# Reading an interface edit by edit: a minibinder for a PilZ domain-containing protein

The target is a PilZ domain-containing protein from Bacillales.

Target sequence: MPGRSEGHQREFFRLRLEYALCADMTIVLVKGKTMEIGSTQVLIEDIGAGGLRFLSHLKMPANDQLVLQFATELCGQALKMYGHVVRTIPWETDYYEYAVRFTMEEEQHLEINRLVNRLAIRYRQKRTATEGRFYKGDRLTFLKELAQASLSMRASEA

Starting binder sequence: MKKYNKNTKWEELSEEEQHDFIIDFKEALKEVKKLKTKKEKIKKMKKLLKKLLKKYGGLEFIAIALYFAIGFGLLPGLTNKDAEEIIKDLQ

Folding the sequences together gives this model.
Amino acid sequence: MPGRSEGHQREFFRLRLEYALCADMTIVLVKGKTMEIGSTQVLIEDIGAGGLRFLSHLKMPANDQLVLQFATELCGQALKMYGHVVRTIPWETDYYEYAVRFTMEEEQHLEINRLVNRLAIRYRQKRTATEGRFYKGDRLTFLKELAQASLSMRASEA
Amino acid sequence: MKKYNKNTKWEELSEEEQHDFIIDFKEALKEVKKLKTKKEKIKKMKKLLKKLLKKYGGLEFIAIALYFAIGFGLLPGLTNKDAEEIIKDLQ
């Protein structure tokens, strides 16, 4: 028999974003309740109905029970997405790329897919996506500035 | 019946207990932020987190809270390596 098919159904489609989508990330450990200890900004690189990939300065422990919440705006709609990290991808020294699998209801997956498809249509029509929290600058510079803001308090400890 | 131990999961706490943990953890962060040196911060954090472990259990959710507090910039001057040291001390 020939080798098995490597193709996947289009239900796993992910759209690579022209500009990174800025989101607020926090942790949610149980039943949609956040720990309420803080949040940080992250940059989403691609997104689809089943998950997303994001860049961050935050080092996360390996824990498949760790549920993350991402809050952002896309196509004029506020979005909250929930998932867990399935893979860490080396990117830059002390900066990380994470792949996330969503842990949400089917209706929420379908809503994300509709918004992603709407954005993909805009890309094919060569329309700039203006409705959303897109970051148009250098991604590493963005994360370095976030990391510097958290470190700026060290100067007061001398 | 054991109510709390190192393996207590976050969802095993009542909503009131979860709220109390967050208050106590935030108070611990405030106490540690006052200290002048990294060594003092680490020593105090170890002491405070041992108290939280005894009160609520749940080494795992305490470790998660600490890593995210550092990543969110709530403990200036501490790094993930420092968190690893602190968590190792709790085990």

Structures and outcomes alike are computed, not measured: each effect comes from comparing a structure prediction model's interface scores.

## Trial 1: E60R and F68R

What do E60R and F68R together do to the binder's predicted affinity for the target?

Both positions are on the binder's helix 3. In the starting design, E60 hydrogen-bonds to the target's N63, while F68 packs against the target's I27, L58, M60 and L68.

Result: Lowers it, by a large margin in the prediction. The starting design remains the best design so far. The model no longer places the binder reliably, so there are no new contacts to interpret. A likely reason is that a charged arginine is a poor replacement for an aromatic ring among greasy target residues, though the trial cannot separate F68R from E60R.

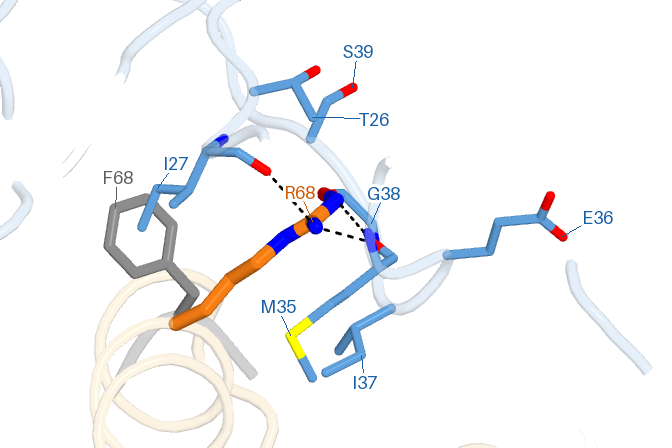
Close-up of F68R, with the old side chain in gray, the new one in orange, and the target's T26, I27, M35, E36, I37, G38 and S39 in blue. Here and below, any dashes link polar atoms that lie close in one sampled model; only those that persist from model to model count as bonds in the text.

## Trial 2: E11V and E15M

If we swap in the E11V, E15M variant, is the binder predicted to hold onto the target any differently?

E11 is in a loop and E15 in helix 1 of the binder. Neither does much at the interface: E11 just grazes the target's V30, and E15 just grazes its K33.

Result: Yes, it is predicted to hold on better. Both edits are carried forward. M15 now packs against K33, while V11 still only grazes V30. Methionine's long, flexible side chain probably lies well against the carbon chain of the lysine, but the gain belongs to the pair.

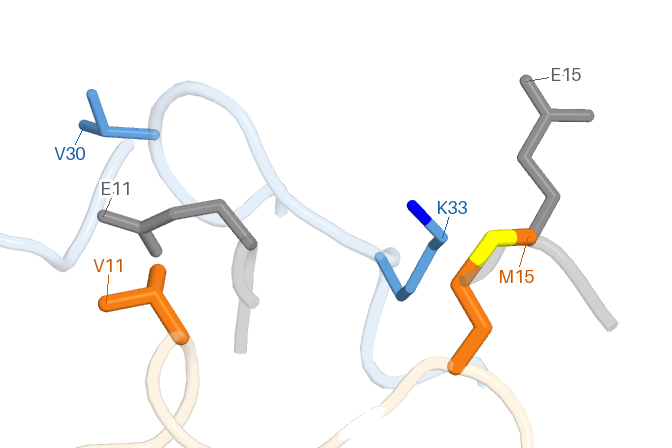
Close-up of E11V and E15M, with the target's V30 and K33.

## Trial 3: F68K and A69I

With respect to the target, is the F68K, A69I variant predicted to be an improvement on the best design so far?

F68 still sits among hydrophobic target residues: I27, L58, M60, L66 and L68. Its helix 3 neighbor A69 has no steady contact with the target.

Result: No, a large step backward in the prediction. The best design so far is unchanged. Once again the model finds no dependable placement, so the contacts cannot explain the loss. Lysine's positive charge probably suits these greasy surroundings badly, but A69I may contribute too.

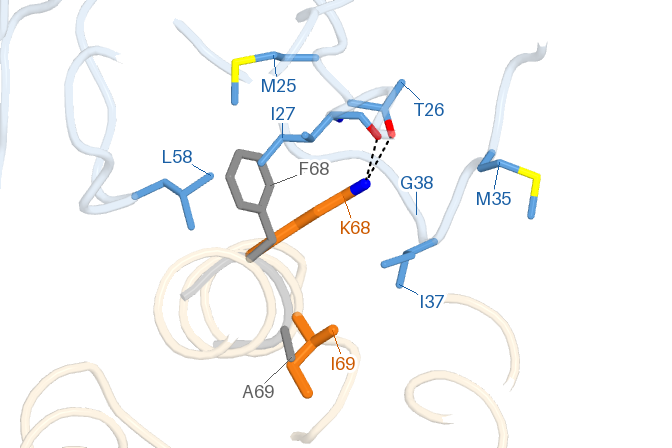
Close-up of F68K and A69I, with the target's M25, T26, I27, M35, I37, G38 and L58.

## Trial 4: A65I and F72V

Is the A65I, F72V variant expected to keep, gain or lose binding to the target?

Both residues are on helix 3. A65 makes no steady contact, while F72 packs against the target's I37, G38, S39, T40 and L58.

Result: Likely to gain binding, according to the model. Both edits are carried forward. I65 now packs against the target's L66. V72 keeps G38, S39 and T40 but gives up I37 and L58. Nearby, the backbone of W10 gains a hydrogen bond to Q65, E60 switches its hydrogen bond from N63 to Q65, and F68 picks up T26 while leaving M60 and L68. The extra hydrophobic bulk at 65 may help, though F72V arrived with it.

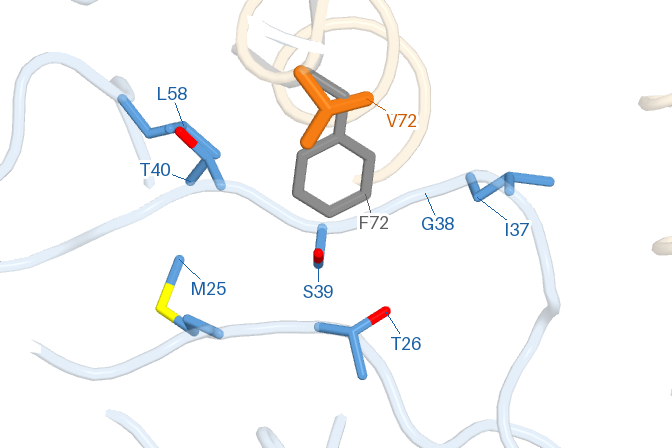
Close-up of F72V, with the target's M25, T26, I37, G38, S39, T40 and L58.

## Trial 5: Y67R and V72K

Is predicted binding gained or reduced with Y67R and V72K?

In the best design so far, Y67 packs against the target's K59, and V72 against G38, S39 and T40.

Result: Reduced, in the prediction. Neither edit is kept. R67 touches K59 and P61, and K72 touches I37, G38 and S39, so contact is not simply lost. F68 gains S39, and the N80 side chain gains a hydrogen bond to the backbone of H57, but I64 lets go of P61. One possible cost is repulsion between R67 and K59, which are both positively charged.

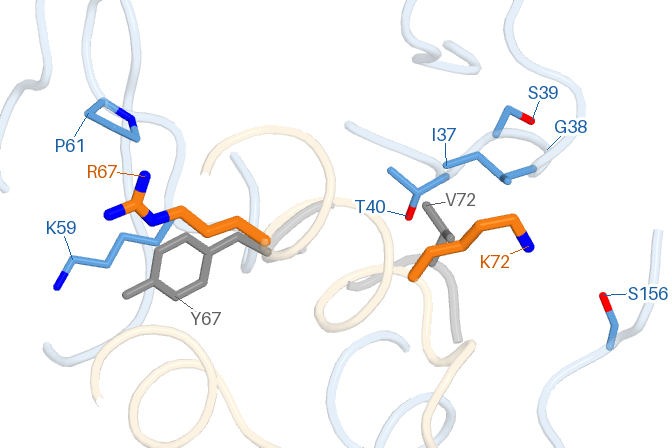
Close-up of V72K and Y67R, with the target's I37, G38, S39, T40, K59, P61 and S156.

## Trial 6: E60D and Y67E

Is the E60D, Y67E variant predicted to bind the target less or more avidly than the best design so far?

E60 hydrogen-bonds to the target's Q65, and Y67 packs against K59.

Result: Less avidly, the model predicts. The best design so far stands. D60 is left only grazing Q65, and E67 only grazing K59. Aspartate is shorter than glutamate, which probably explains the weaker reach at 60. At 67, an opposite charge does not make up for the tyrosine's lost packing in this model.

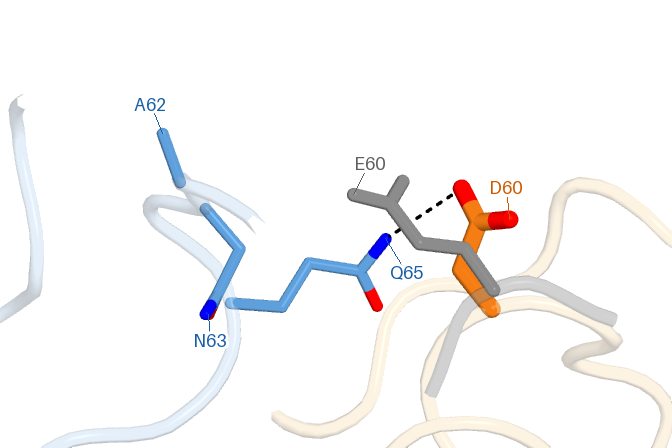
Close-up of E60D, with the target's A62, N63 and Q65.

## Trial 7: K26S and I65V

What do K26S and I65V do to the binder's predicted affinity for the target?

K26, on helix 1, packs against the target's I37. I65, on helix 3, packs against L66.

Result: Lowers it, in the prediction. Neither edit is kept. S26 has no steady contact, and V65 merely brushes L29 and I37. Both new side chains are smaller, so the likely reason is lost contact; how much each edit costs is unknown.

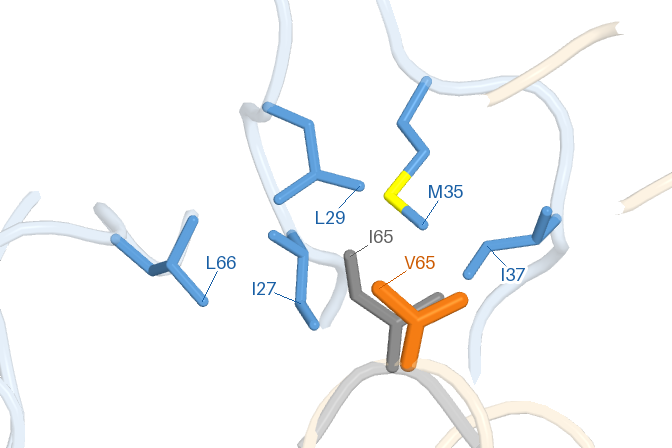
Close-up of I65V, with the target's I27, L29, M35, I37 and L66.

## Trial 8: I65K and F68L

If we swap in the I65K, F68L variant, is the binder predicted to hold onto the target any differently?

I65 packs against the target's L66. F68 packs against T26, I27, I37, G38 and L58.

Result: Yes, it is predicted to lose hold badly. The best design so far stays in place. K65 turns up against L29 and I37, and L68 against I27, I37, M60 and L66. F25 gains I37, but K9 loses Q65, and W10 loses both its backbone hydrogen bond to Q65 and its packing on L66. Leucine is hydrophobic but lacks phenylalanine's flat ring, which may matter here; the lysine at 65 could matter as much.

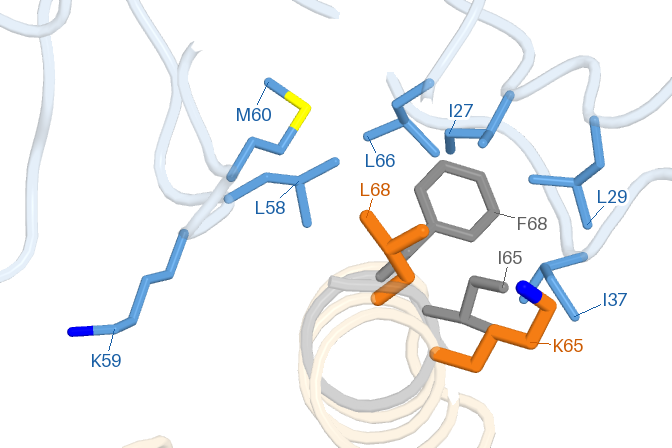
Close-up of F68L and I65K, with the target's I27, L29, I37, L58, K59, M60 and L66.

## Trial 9: E60Y and Y67F

With respect to the target, is the E60Y, Y67F variant predicted to be an improvement on the best design so far?

E60 hydrogen-bonds to the target's Q65, and Y67 packs against K59.

Result: No, roughly equal in the prediction. The best design so far is retained. Y60 packs against P61 and N63, and its side chain hydrogen-bonds to the backbone of A62. F67 still packs against K59. New contacts at 60 probably offset the lost one, and the aromatic ring at 67 survives without its hydroxyl.

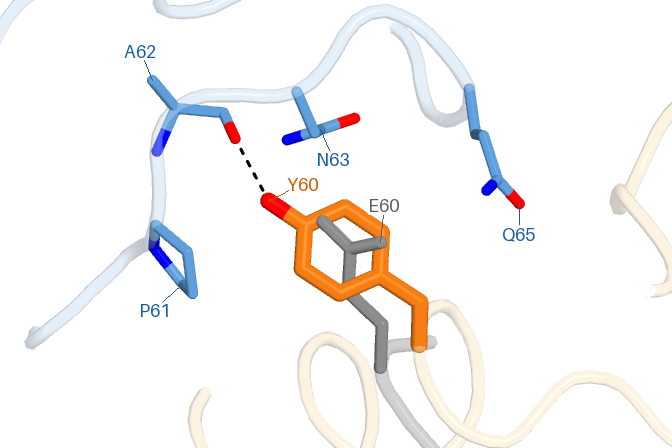
Close-up of E60Y, with the target's P61, A62, N63 and Q65.

## Trial 10: Y67K and G71P

Is the Y67K, G71P variant expected to keep, gain or lose binding to the target?

Y67 packs against the target's K59. G71, further along helix 3, uses its backbone to hydrogen-bond to H57 and S150.

Result: Likely to lose binding, and heavily, in the model. Neither edit is kept. K67 only grazes L58 and K59. P71 packs against H57 and L58, but the backbone hydrogen bonds are gone. I22 gains I37 and F68 gains M25, without rescuing the design. Proline restricts backbone hydrogen bonding and often disturbs helices, a plausible cause, though Y67K is also present.

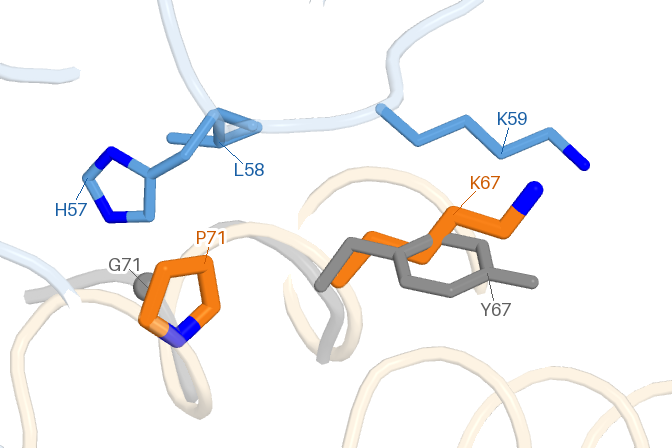
Close-up of G71P and Y67K, with the target's H57, L58 and K59.

## Trial 11: H19Y and L74K

Is predicted binding gained or reduced with H19Y and L74K?

H19, on helix 1, has no steady contact with the target. L74, in a loop, packs against I37.

Result: Gained, in the prediction. Both edits are carried forward. Y19 packs against L29, V30 and K33, and K74 stays against I37. W10 gains M35 but loses its side-chain hydrogen bond to the backbone of L29. The new aromatic contact at 19 is the likeliest source of the gain, though L74K is not ruled out.

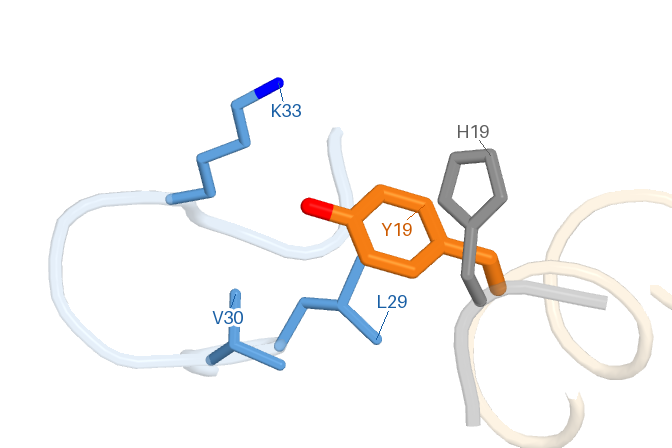
Close-up of H19Y, with the target's L29, V30 and K33.

## Trial 12: K36S and E60Y

Is the K36S, E60Y variant predicted to bind the target less or more avidly than the best design so far?

K36 is in a loop with no steady target contact. E60 hydrogen-bonds to the target's Q65.

Result: Equally avidly, or close to it, in the prediction. The best design so far is kept. S36 also makes no steady contact. Y60 packs against P61, and its side chain hydrogen-bonds to the backbone of A62. Tyrosine's contacts probably stand in for glutamate's.

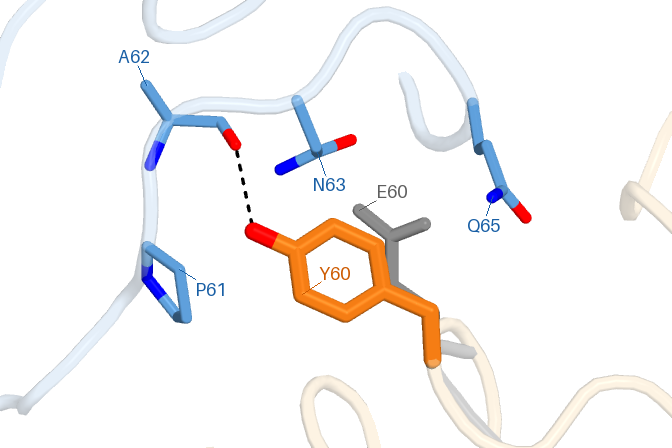
Close-up of E60Y in this trial's variant, with the target's P61, A62, N63 and Q65.

## Trial 13: F68Y and G71L

What do F68Y and G71L do to the binder's predicted affinity for the target?

F68 packs against the target's T26, I27, I37, G38 and L58. G71 makes a backbone hydrogen bond to H57.

Result: Lowers it, by a large margin in the model. Neither edit is kept. Y68 holds T26, I27 and I37, and its side chain hydrogen-bonds to the backbone of G38, but it loses L58. L71 packs against T40, H57 and L58, with its backbone now bonded to S150 instead of H57. I64 gains M60, while W10 loses M35, I65 loses L66 and V72 loses T40. Leucine's added bulk at 71 may disturb the fit, but the pair cannot be untangled.

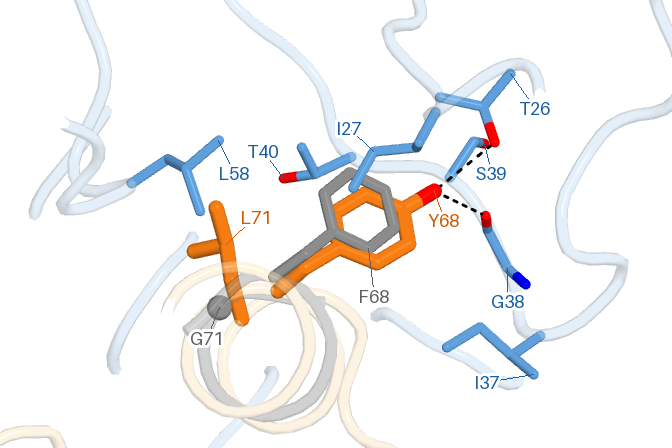
Close-up of F68Y and G71L, with the target's T26, I27, I37, G38, S39, T40 and L58.

## Trial 14: Y19E and N80D

If we swap in the Y19E, N80D variant, is the binder predicted to hold onto the target any differently?

Y19 packs against the target's L29, V30 and K33. N80, on helix 4, only grazes H57, K59 and Y96.

Result: Not really; the prediction is about the same. The best design so far is retained. E19 forms a salt bridge with K33, and D80 still grazes K59. Pairing opposite charges at 19 probably compensates for the lost aromatic packing.

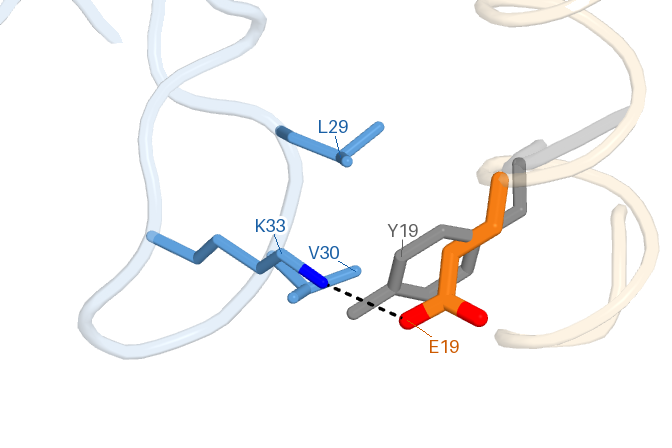
Close-up of Y19E, with the target's L29, V30 and K33.

## Trial 15: T8S and K9F

With respect to the target, is the T8S, K9F variant predicted to be an improvement on the best design so far?

Both residues are in a loop near the target's Q65: T8 grazes it, and K9 packs against it.

Result: No, a step backward in the prediction. Neither edit is kept. S8 and F9 have no steady contact. W10 also loses M35 and its backbone hydrogen bond to Q65, and E60 loses its hydrogen bond to Q65. The lost contacts fit the decline, but they do not show which edit starts it.

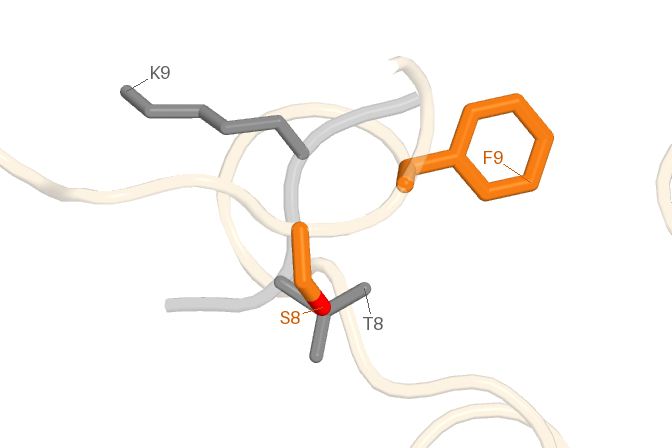
Close-up of K9F and T8S, with the old binder laid onto the new pose and no target residue close enough to be drawn.

## The best design overall

The best design is the one reached in trial 11. It carries E11V, E15M, H19Y, A65I, F72V and L74K, and is predicted to be far better than the start.

Final binder sequence: MKKYNKNTKWVELSMEEQYDFIIDFKEALKEVKKLKTKKEKIKKMKKLLKKLLKKYGGLEFIAIILYFAIGVGKLPGLTNKDAEEIIKDLQ

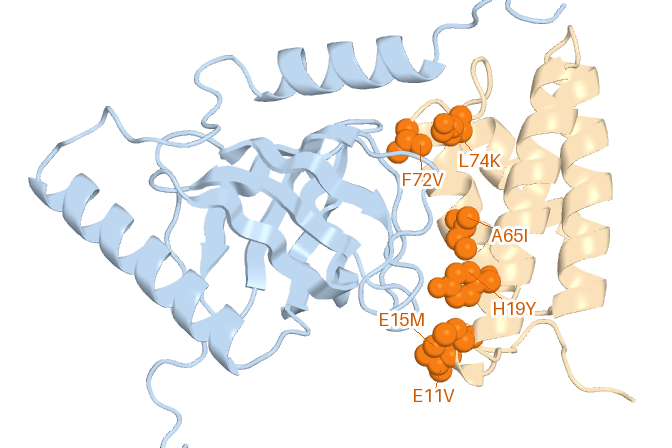
The whole final complex, with the target in pale blue, the binder in pale orange, and the side chains that differ from the start as orange spheres.

## What this target wants from a binder

The predictions favor a hydrophobic core on helix 3. Position 68 wants phenylalanine, facing the target's T26, I27, I37, G38 and L58: arginine, lysine, leucine and tyrosine all came with large predicted losses, always alongside another edit. Isoleucine suits 65, beside L66 and M35; valine and lysine there were in losing pairs. Valine works at 72, against G38, S39 and T40, where lysine was in a losing pair.

Glycine is the safe choice at 71, where its backbone bonds to H57; proline and leucine both appeared in heavily losing pairs. At 67, an aromatic ring against K59 is favored, and phenylalanine seems tolerated, while arginine, glutamate and lysine came with losses. Position 60 is flexible in kind: glutamate or tyrosine serves, but aspartate and arginine appeared in losing pairs.

Around the edge, 19 can use either tyrosine packing or glutamate's charge near K33. Keeping K9 near Q65 and K26 near I37 looks prudent, though neither was tested alone. W10 and E84, the latter in a salt bridge with K59, were never changed, so their contacts suggest value without proving it. Above all, avoid placing charge in the core, shrinking side chains that fill it, or disturbing the backbone at 71.